The target is an antibiotic biosynthesis monooxygenase domain protein from Leadbettera azotonutricia, and the binder is a nanobody.

Target sequence: MKPCSCLLYLFSMLIRYNTAITLIRKDYMVKVIATNYLNPDKAKDAEPIFRELIAATRKEKGCIEYRLFKKNGEPGVYVFIEEWESQPILDKHMASEHFTRLIPQIDKFKIKDMGVQILEEFK

Starting nanobody: DVQLVESGGGLVQAGGSLRLSCAASGFTFSDFVDYWGRQAPGKGREWVSGISRDGDITAYASSVKGRFTISRDNAKNTLYLQMNNLKPEDTALYYCVKMSIRRSESSNILLFLTYWGQGTQVTVSS

Co-folded model of the target and the binder:
Amino acid sequence: MKPCSCLLYLFSMLIRYNTAITLIRKDYMVKVIATNYLNPDKAKDAEPIFRELIAATRKEKGCIEYRLFKKNGEPGVYVFIEEWESQPILDKHMASEHFTRLIPQIDKFKIKDMGVQILEEFK
Amino acid sequence: DVQLVESGGGLVQAGGSLRLSCAASGFTFSDFVDYWGRQAPGKGREWVSGISRDGDITAYASSVKGRFTISRDNAKNTLYLQMNNLKPEDTALYYCVKMSIRRSESSNILLFLTYWGQGTQVTVSS
Repeated sequence: MKPCSCLLYLFSMLIRYNTAITLIRKDYMVKVIATNYLNPDKAKDAEPIFRELIAATRKEKGCIEYRLFKKNGEPGVYVFIEEWESQPILDKHMASEHFTRLIPQIDKFKIKDMGVQILEEFK
Repeated sequence: DVQLVESGGGLVQAGGSLRLSCAASGFTFSDFVDYWGRQAPGKGREWVSGISRDGDITAYASSVKGRFTISRDNAKNTLYLQMNNLKPEDTALYYCVKMSIRRSESSNILLFLTYWGQGTQVTVSS
């Protein structure tokens, strides 16, 4: 039995019972830490780009948190702490006009690739 | 390594149409967004349009909305830009960009990688 076929069958059965409807409606929030490593000598020139990105991103439906921090003691290291209502909402953000326009403009300041950590809350 | 090759540019009269293609080749770990950008002579880069991996989310710059259509064919690993009702202001070098994710060998973090095409020239005469 193929996994996709089995999943569709189970999904159909769950819709017929109240507990399955509850499971279908469960949302998974997504927590993100994104670390940008910029040339310390040029990092201030990137800050207007970050400000524009932050302002546009905070207007997005489903953006719960979007904050940028300078890492103490490490010049040029900027850390985004983000929270999104769901993975599809995060995907929409990454396909947005502001993300796809602005993130590549940061590339000229980077000394290495941006690191991304996607986290699940421990409850 | 990933290579991006644009094609379909050329000279066209105002009001005309062109369809650009961006063929990706080489090894790609994964992608999540592709987009088209353009750069007119003596001007900065302008983002034109973006599309998600599955093609279900698209976005357009206001200057091209309603005239340009982005699409992708994942079986052919190819990105498209249909450009209709072209204007002299659309004259530019058009390039594609693929944004991808790769797992770091030294840690469990994900790395964003950006691949750039060389571009194809579009010239719109009045």

The site combines a helical stretch of the target, from Pro88 to Asp107, with a loop and strand running through Asp113 to Ile118. At the start, the nanobody's CDR1, CDR2 and framework tryptophans lay against the helical part, while CDR3 followed the loop and strand through backbone hydrogen bonds. Residues are numbered sequentially along each chain, without an antibody numbering scheme, and edits always refer to the nanobody.

All structures and binding effects here are a prediction model's presumably sensible estimates, and none was measured.

## Round 1: Ser52Val

Ser52, in CDR2, only grazed the target's Ala95. With valine there, the design was predicted to bind worse, and the model could no longer place it reliably. A branched, nonpolar side chain may fit poorly so close to the helix.

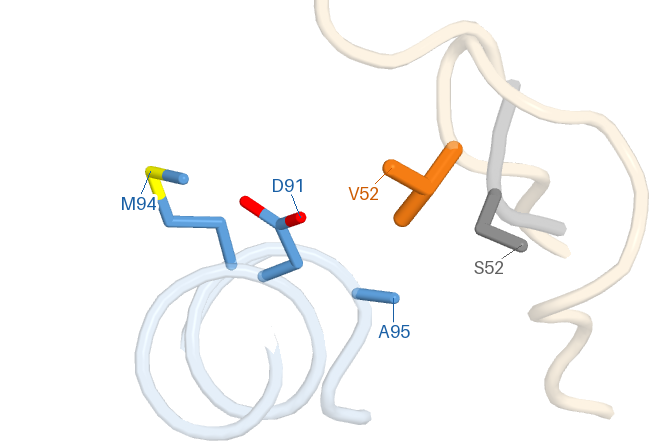
Ser52Val, with the old side chain in gray, the new one in orange and the target's Asp91, Met94 and Ala95 in blue. These views use one predicted model apiece and draw its polar contacts as dashes; only those that persist from model to model count as bonds in the text.

## Round 2: Leu113Gln

CDR3's Leu113 rested against the target's Asp113. Swapping it for glutamine left predicted binding about the same. Glutamine kept the contact and added a hydrogen bond to the aspartate, perhaps only replacing bonds to water. Leucine stayed.

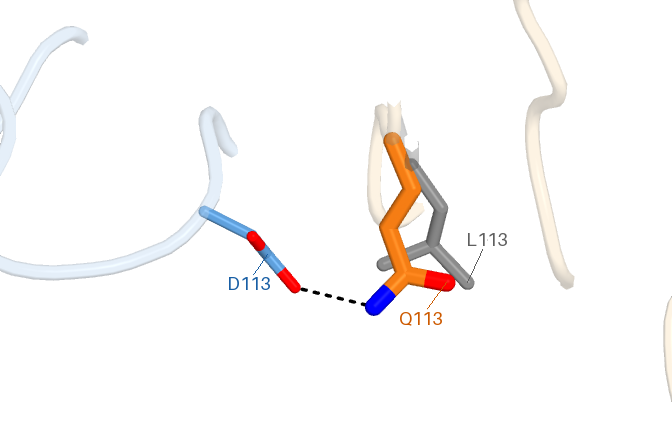
Leu113Gln beside the target's Asp113.

## Round 3: Tyr35Trp and Ser52Asp

Tyr35, in CDR1, lay against the target's Thr100 and Pro104, while Ser52 brushed Ala95. The double edit scored below the starting design and had no dependable pose. Tryptophan could have crowded the helix, or aspartate could have been repelled by the target's Asp91, but the effects cannot be separated.

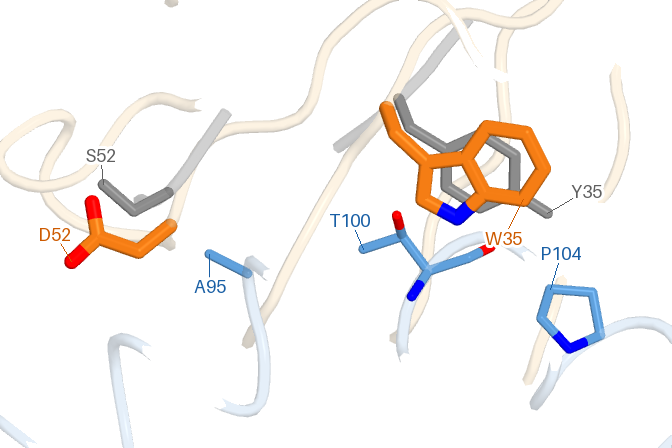
Tyr35Trp and Ser52Asp with the target's Ala95, Thr100 and Pro104.

## Round 4: Ser52Tyr

This edit put an aromatic ring where serine had lightly touched the target's Ala95. The modelled interaction got weaker, and the binding position became uncertain. Three chemically different replacements had now been tried, all larger than serine, which suggested a shortage of room.

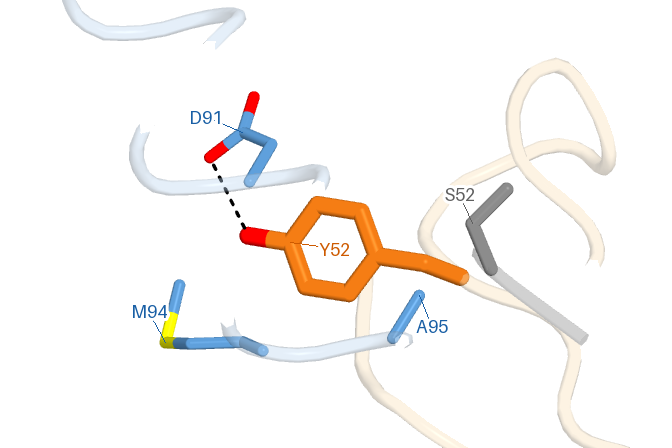
Ser52Tyr near the target's Asp91, Met94 and Ala95.

## Round 5: Leu110Gln

Leu110, in CDR3, met the target's Val116 through both side-chain packing and a backbone hydrogen bond. The glutamine variant scored level with the starting design and was not kept. It lost the packing but retained the bond, so the backbone probably mattered more here.

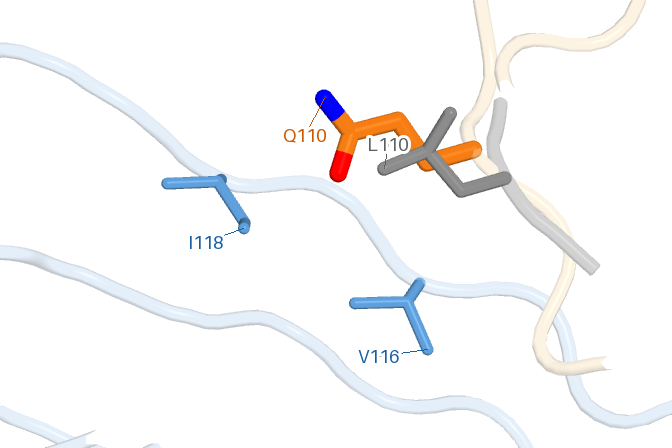
Leu110Gln with the target's Val116 and Ile118.

## Round 6: Thr114Gln

Thr114, in CDR3, made only a glancing contact with the target's Asp107. Predicted binding was weaker with glutamine, and no trustworthy pose emerged. So light a contact does not explain the loss, though threonine may help shape the base of the loop.

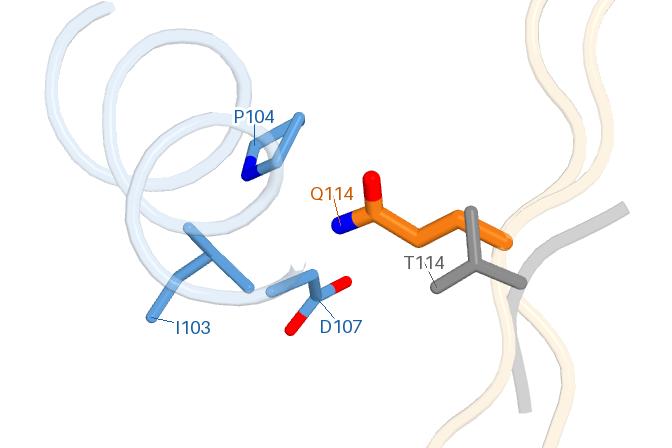
Thr114Gln near the target's Ile103, Pro104 and Asp107.

## Round 7: Leu110Asp and Phe112Tyr

Leu110 lay along the target's Val116. Its CDR3 neighbour Phe112 nestled against the target's Phe99, Met114 and Val116, with a backbone hydrogen bond to Met114. Changing both made little difference to the score, and neither edit was kept.

Both backbone bonds survived. Asp110 gave up the side-chain contact with Val116, while Tyr112 preserved the ring's contacts and also reached the target's Met94. Pairing with the strand seemed to tolerate even a charge at position 110.

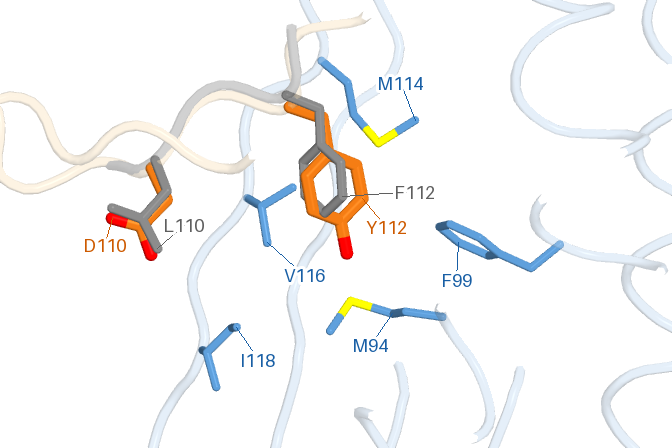
Leu110Asp and Phe112Tyr with the target's Met94, Phe99, Met114, Val116 and Ile118.

## Round 8: Leu111His

CDR3's Leu111 leaned on the target's Asp113. With histidine, the modelled interaction was essentially unchanged, so leucine remained. His111 merely skimmed the target's Met114, while the nanobody's Tyr35 gained a hydrogen bond to the backbone of Thr100. The leucine contact was apparently dispensable.

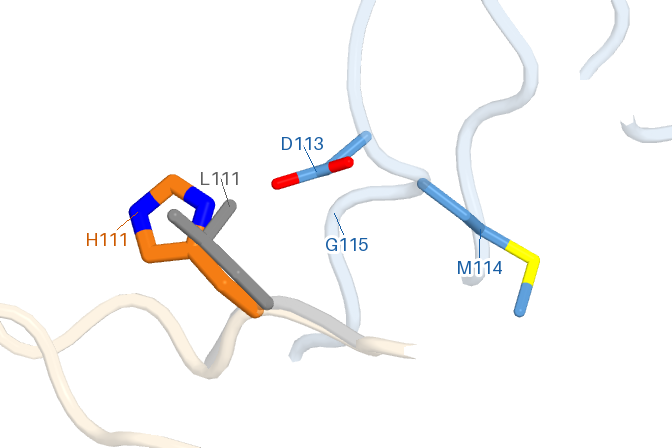
Leu111His beside the target's Asp113, Met114 and Gly115.

## Round 9: Tyr35Asn and Ile57Leu

Tyr35 covered the target's Thr100 and Pro104, and CDR2's Ile57 touched Lys92 and Ala95. The variant was inferior by the score and could not be positioned with confidence. Losing the tyrosine ring was the more drastic change and a plausible cause, although leucine's different branching could also have mattered.

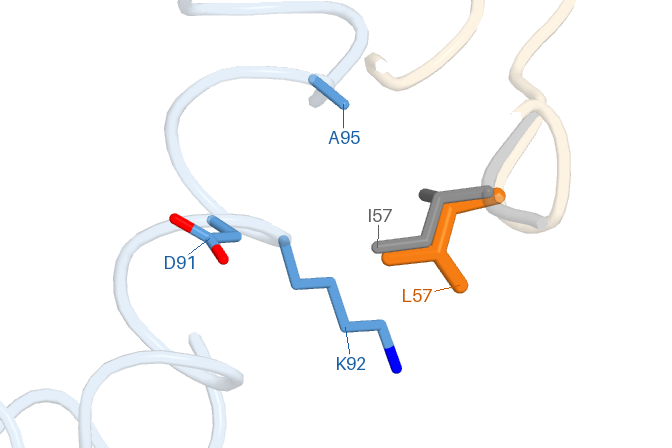
Ile57Leu, laid onto the earlier design's pose, with the target's Asp91, Lys92 and Ala95.

## Round 10: Phe32Trp and Phe112Ile

Phe32, in CDR1, contacted the target's Met94 and Phe99, and Phe112 occupied the adjoining patch of Phe99, Met114 and Val116. Together these edits were predicted to bind worse, leaving the pose unresolved. Tryptophan may have been too bulky, or isoleucine's branch near the backbone may have been awkward.

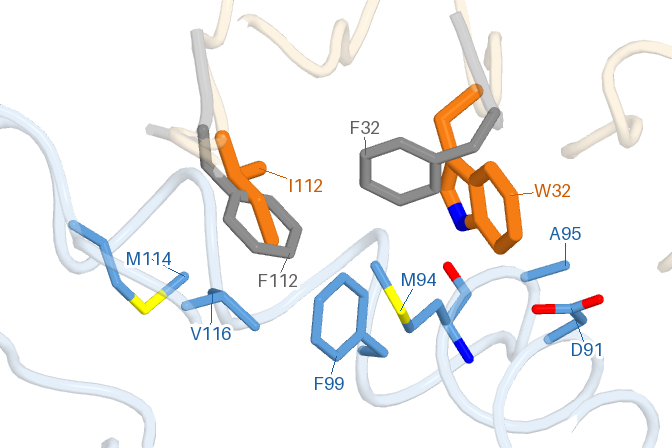
Phe32Trp and Phe112Ile with target residues including Met94, Phe99, Met114 and Val116.

## Round 11: Phe32Leu and Tyr35Gln

These edits removed two CDR1 rings, one on the target's Met94 and Phe99 and the other on Thr100 and Pro104. The result scored below the starting design, with no reliable placement. Every replacement of Tyr35 had now accompanied a loss, hinting that its ring suited the helix, though it was never edited alone.

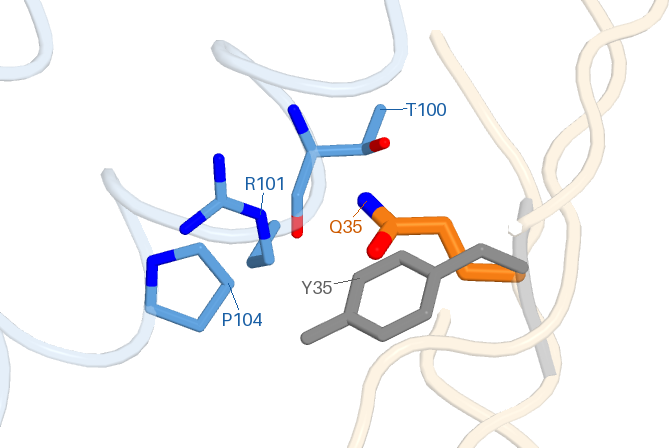
Tyr35Gln, laid onto the earlier design's pose, with the target's Thr100, Arg101 and Pro104.

## Round 12: Ile57Tyr and Ile101Phe

Ile57 sat against the target's Lys92 and Ala95, whereas Ile101, in CDR3, had no consistent partner. Predicted binding was stronger with the pair, which became the best design so far.

Tyr57 kept both contacts, and Phe101 reached the target's Met94 and Val116. The nanobody's Met99 picked up Thr100, while its Phe112 let go of Val116. Covering more nonpolar surface from position 101 may have helped, but so may the broader ring at 57.

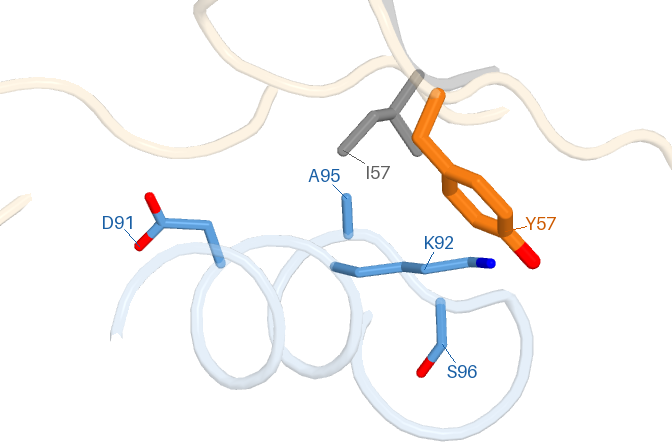
Ile57Tyr with the target's Asp91, Lys92, Ala95 and Ser96.

## Round 13: Phe32Trp and Ser52Trp

Phe32 now touched the target's Met94, and Ser52 still grazed Ala95. With tryptophan at both, the design scored far below the best design so far and lost any convincing pose. Crowding against the helix was a likely reason, consistent with the earlier enlargements at these positions.

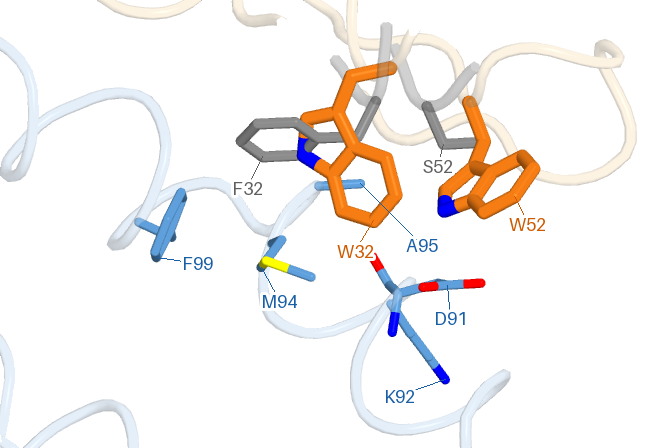
Phe32Trp and Ser52Trp with the target's Asp91, Lys92, Met94, Ala95 and Phe99.

## Round 14: Met99His and Phe101Leu

CDR3's Met99 lay across the target's Phe99, Thr100 and Pro104, and Phe101 spanned Met94 and Val116. The variant was predicted to bind about as well as the best design so far, and was set aside.

His99 made no lasting contact, and Leu101 held only Val116. The nanobody's Ser52 and Arg53 reached the target's Asp91, and Leu110 reached Ile118, while contacts with the target's Arg101, Ile103 and Pro104 were lost. These gains and losses may have cancelled.

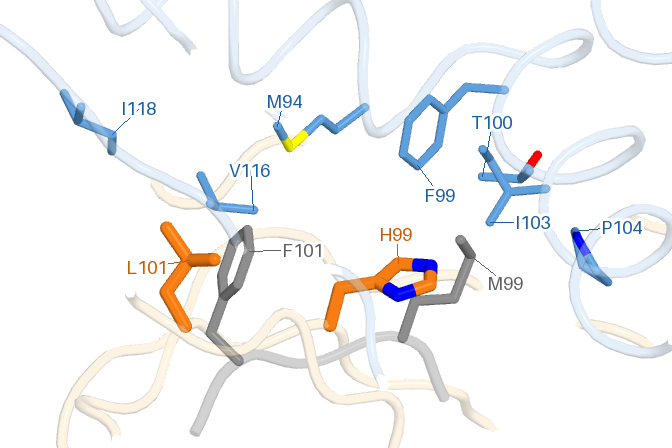
Met99His and Phe101Leu with target residues including Met94, Phe99, Thr100, Pro104 and Val116.

## Round 15: Phe32Val and Arg53Lys

Phe32 rested on the target's Met94, while CDR2's Arg53 had no steady partner. The modelled interaction got far stronger, making this the best design so far.

Val32 still touched Met94, Lys53 remained unengaged, and the nanobody's Thr114 gained a contact with the target's Pro104. These modest changes do not explain so large a gain. A smaller residue at 32 may have let the surfaces settle together, but the lysine's share is unknown.

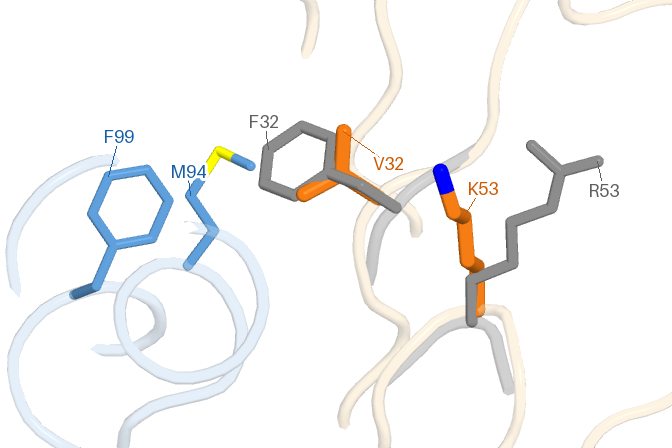
Phe32Val and Arg53Lys with the target's Met94 and Phe99.

## Round 16: Met99Tyr and Leu110Met

Met99 now touched the target's Phe99, Thr100, Ile103 and Pro104, while Leu110 held Val116 by side chain and backbone. This pair was far inferior by the score.

Met110 reproduced leucine's contacts, but Tyr99 missed Thr100. The nanobody also lost Tyr35's hydrogen bond to the Thr100 backbone and Thr114's contact with Pro104. Since position 110 had tolerated other edits, the likelier cause was tyrosine, bulkier than methionine or histidine, disturbing the fit against the helix.

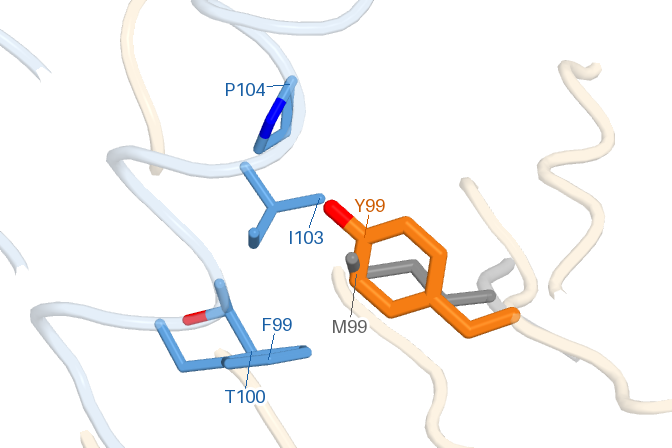
Met99Tyr with the target's Phe99, Thr100, Ile103 and Pro104.

## Round 17: Phe112Leu

Phe112 contacted the target's Phe99, Ile103 and Met114, and bonded to the Met114 backbone. The leucine variant was predicted to bind better and became the best design so far.

Leu112 kept Phe99, Met114 and the backbone bond, giving up Ile103. With a ring now at the nanobody's position 101, a smaller hydrophobic residue may have fitted more comfortably. Unlike the isoleucine tried earlier, leucine also branches away from the backbone.

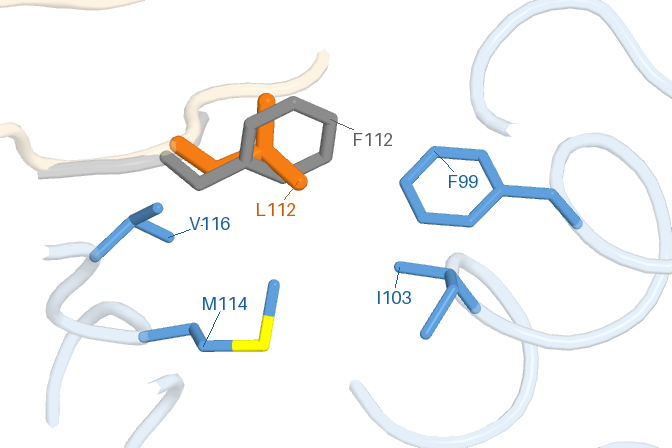
Phe112Leu with the target's Phe99, Ile103, Met114 and Val116.

## Round 18: Val33Ala and Phe101Leu

CDR1's Val33 touched the target's Ala95 and Thr100, and Phe101 lay on Val116 and Ile118. Shrinking both left the score about where it was, and the edits were not kept.

Ala33 retained only Ala95 and Leu101 only Val116, while the nanobody's Trp47 stopped packing against Thr100. The interface apparently tolerated some trimming here.

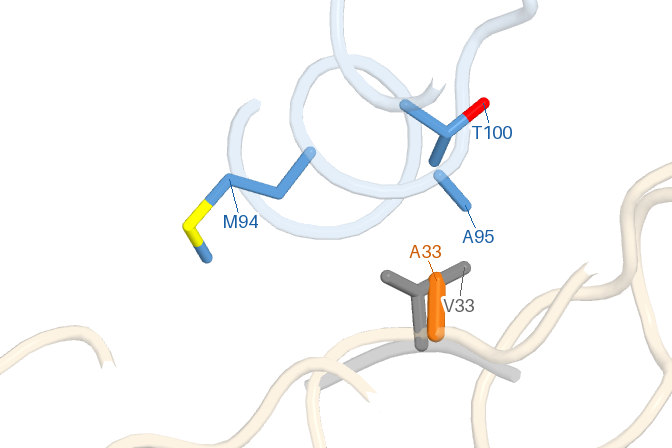
Val33Ala with the target's Met94, Ala95 and Thr100.

## The resulting design

The best design overall came from round 17 and carried Phe32Val, Arg53Lys, Ile57Tyr, Ile101Phe and Phe112Leu. It was predicted to bind far better than the start, with a confidently modelled interface.

Final nanobody: DVQLVESGGGLVQAGGSLRLSCAASGFTFSDVVDYWGRQAPGKGREWVSGISKDGDYTAYASSVKGRFTISRDNAKNTLYLQMNNLKPEDTALYYCVKMSFRRSESSNILLLLTYWGQGTQVTVSS

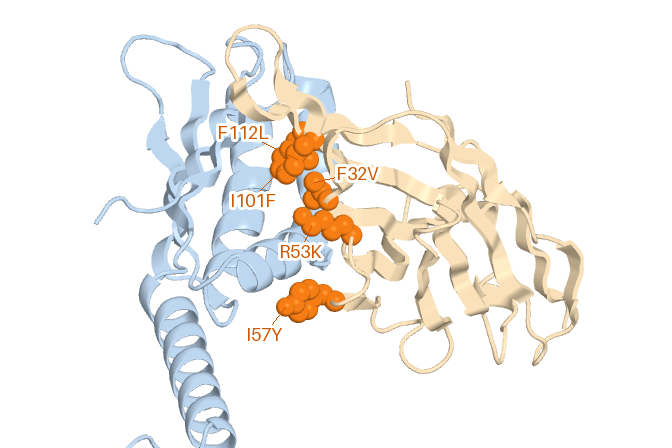
The final complex, with the target in pale blue, the nanobody in pale orange and side chains that differ from the start as orange spheres.

## What this target wants from a binder

Along the target's helical face, the predictions favor aromatic residues that can also hydrogen bond. The nanobody's Tyr35 and framework Trp47 both bonded to the target's Thr100, with Trp47 also covering Glu97 and Arg101. Tyr57 lay on the target's Pro88, Asp91 and Lys92 and bonded to the Pro88 backbone, while framework Trp116 met Pro104.

On the target's hydrophobic patch, they favor moderate size: valine at nanobody position 32 against Met94, flexible methionine at 99 against Phe99, Ile103 and Pro104, and leucine at 112 against Phe99 and Met114. Position 101 suited phenylalanine or leucine against Val116. CDR3's backbone bonds from positions 110 and 112 to the target's Val116 and Met114 appear worth preserving, whereas the side chains at 110, 111 and 113 accepted polar replacements.

The predictions argue against enlarging the nanobody's Ser52 or putting glutamine at 114. With less certainty, because the edits came in pairs, they also disfavor replacing Tyr35, or using tryptophan at 32, tyrosine at 99 or isoleucine at 112.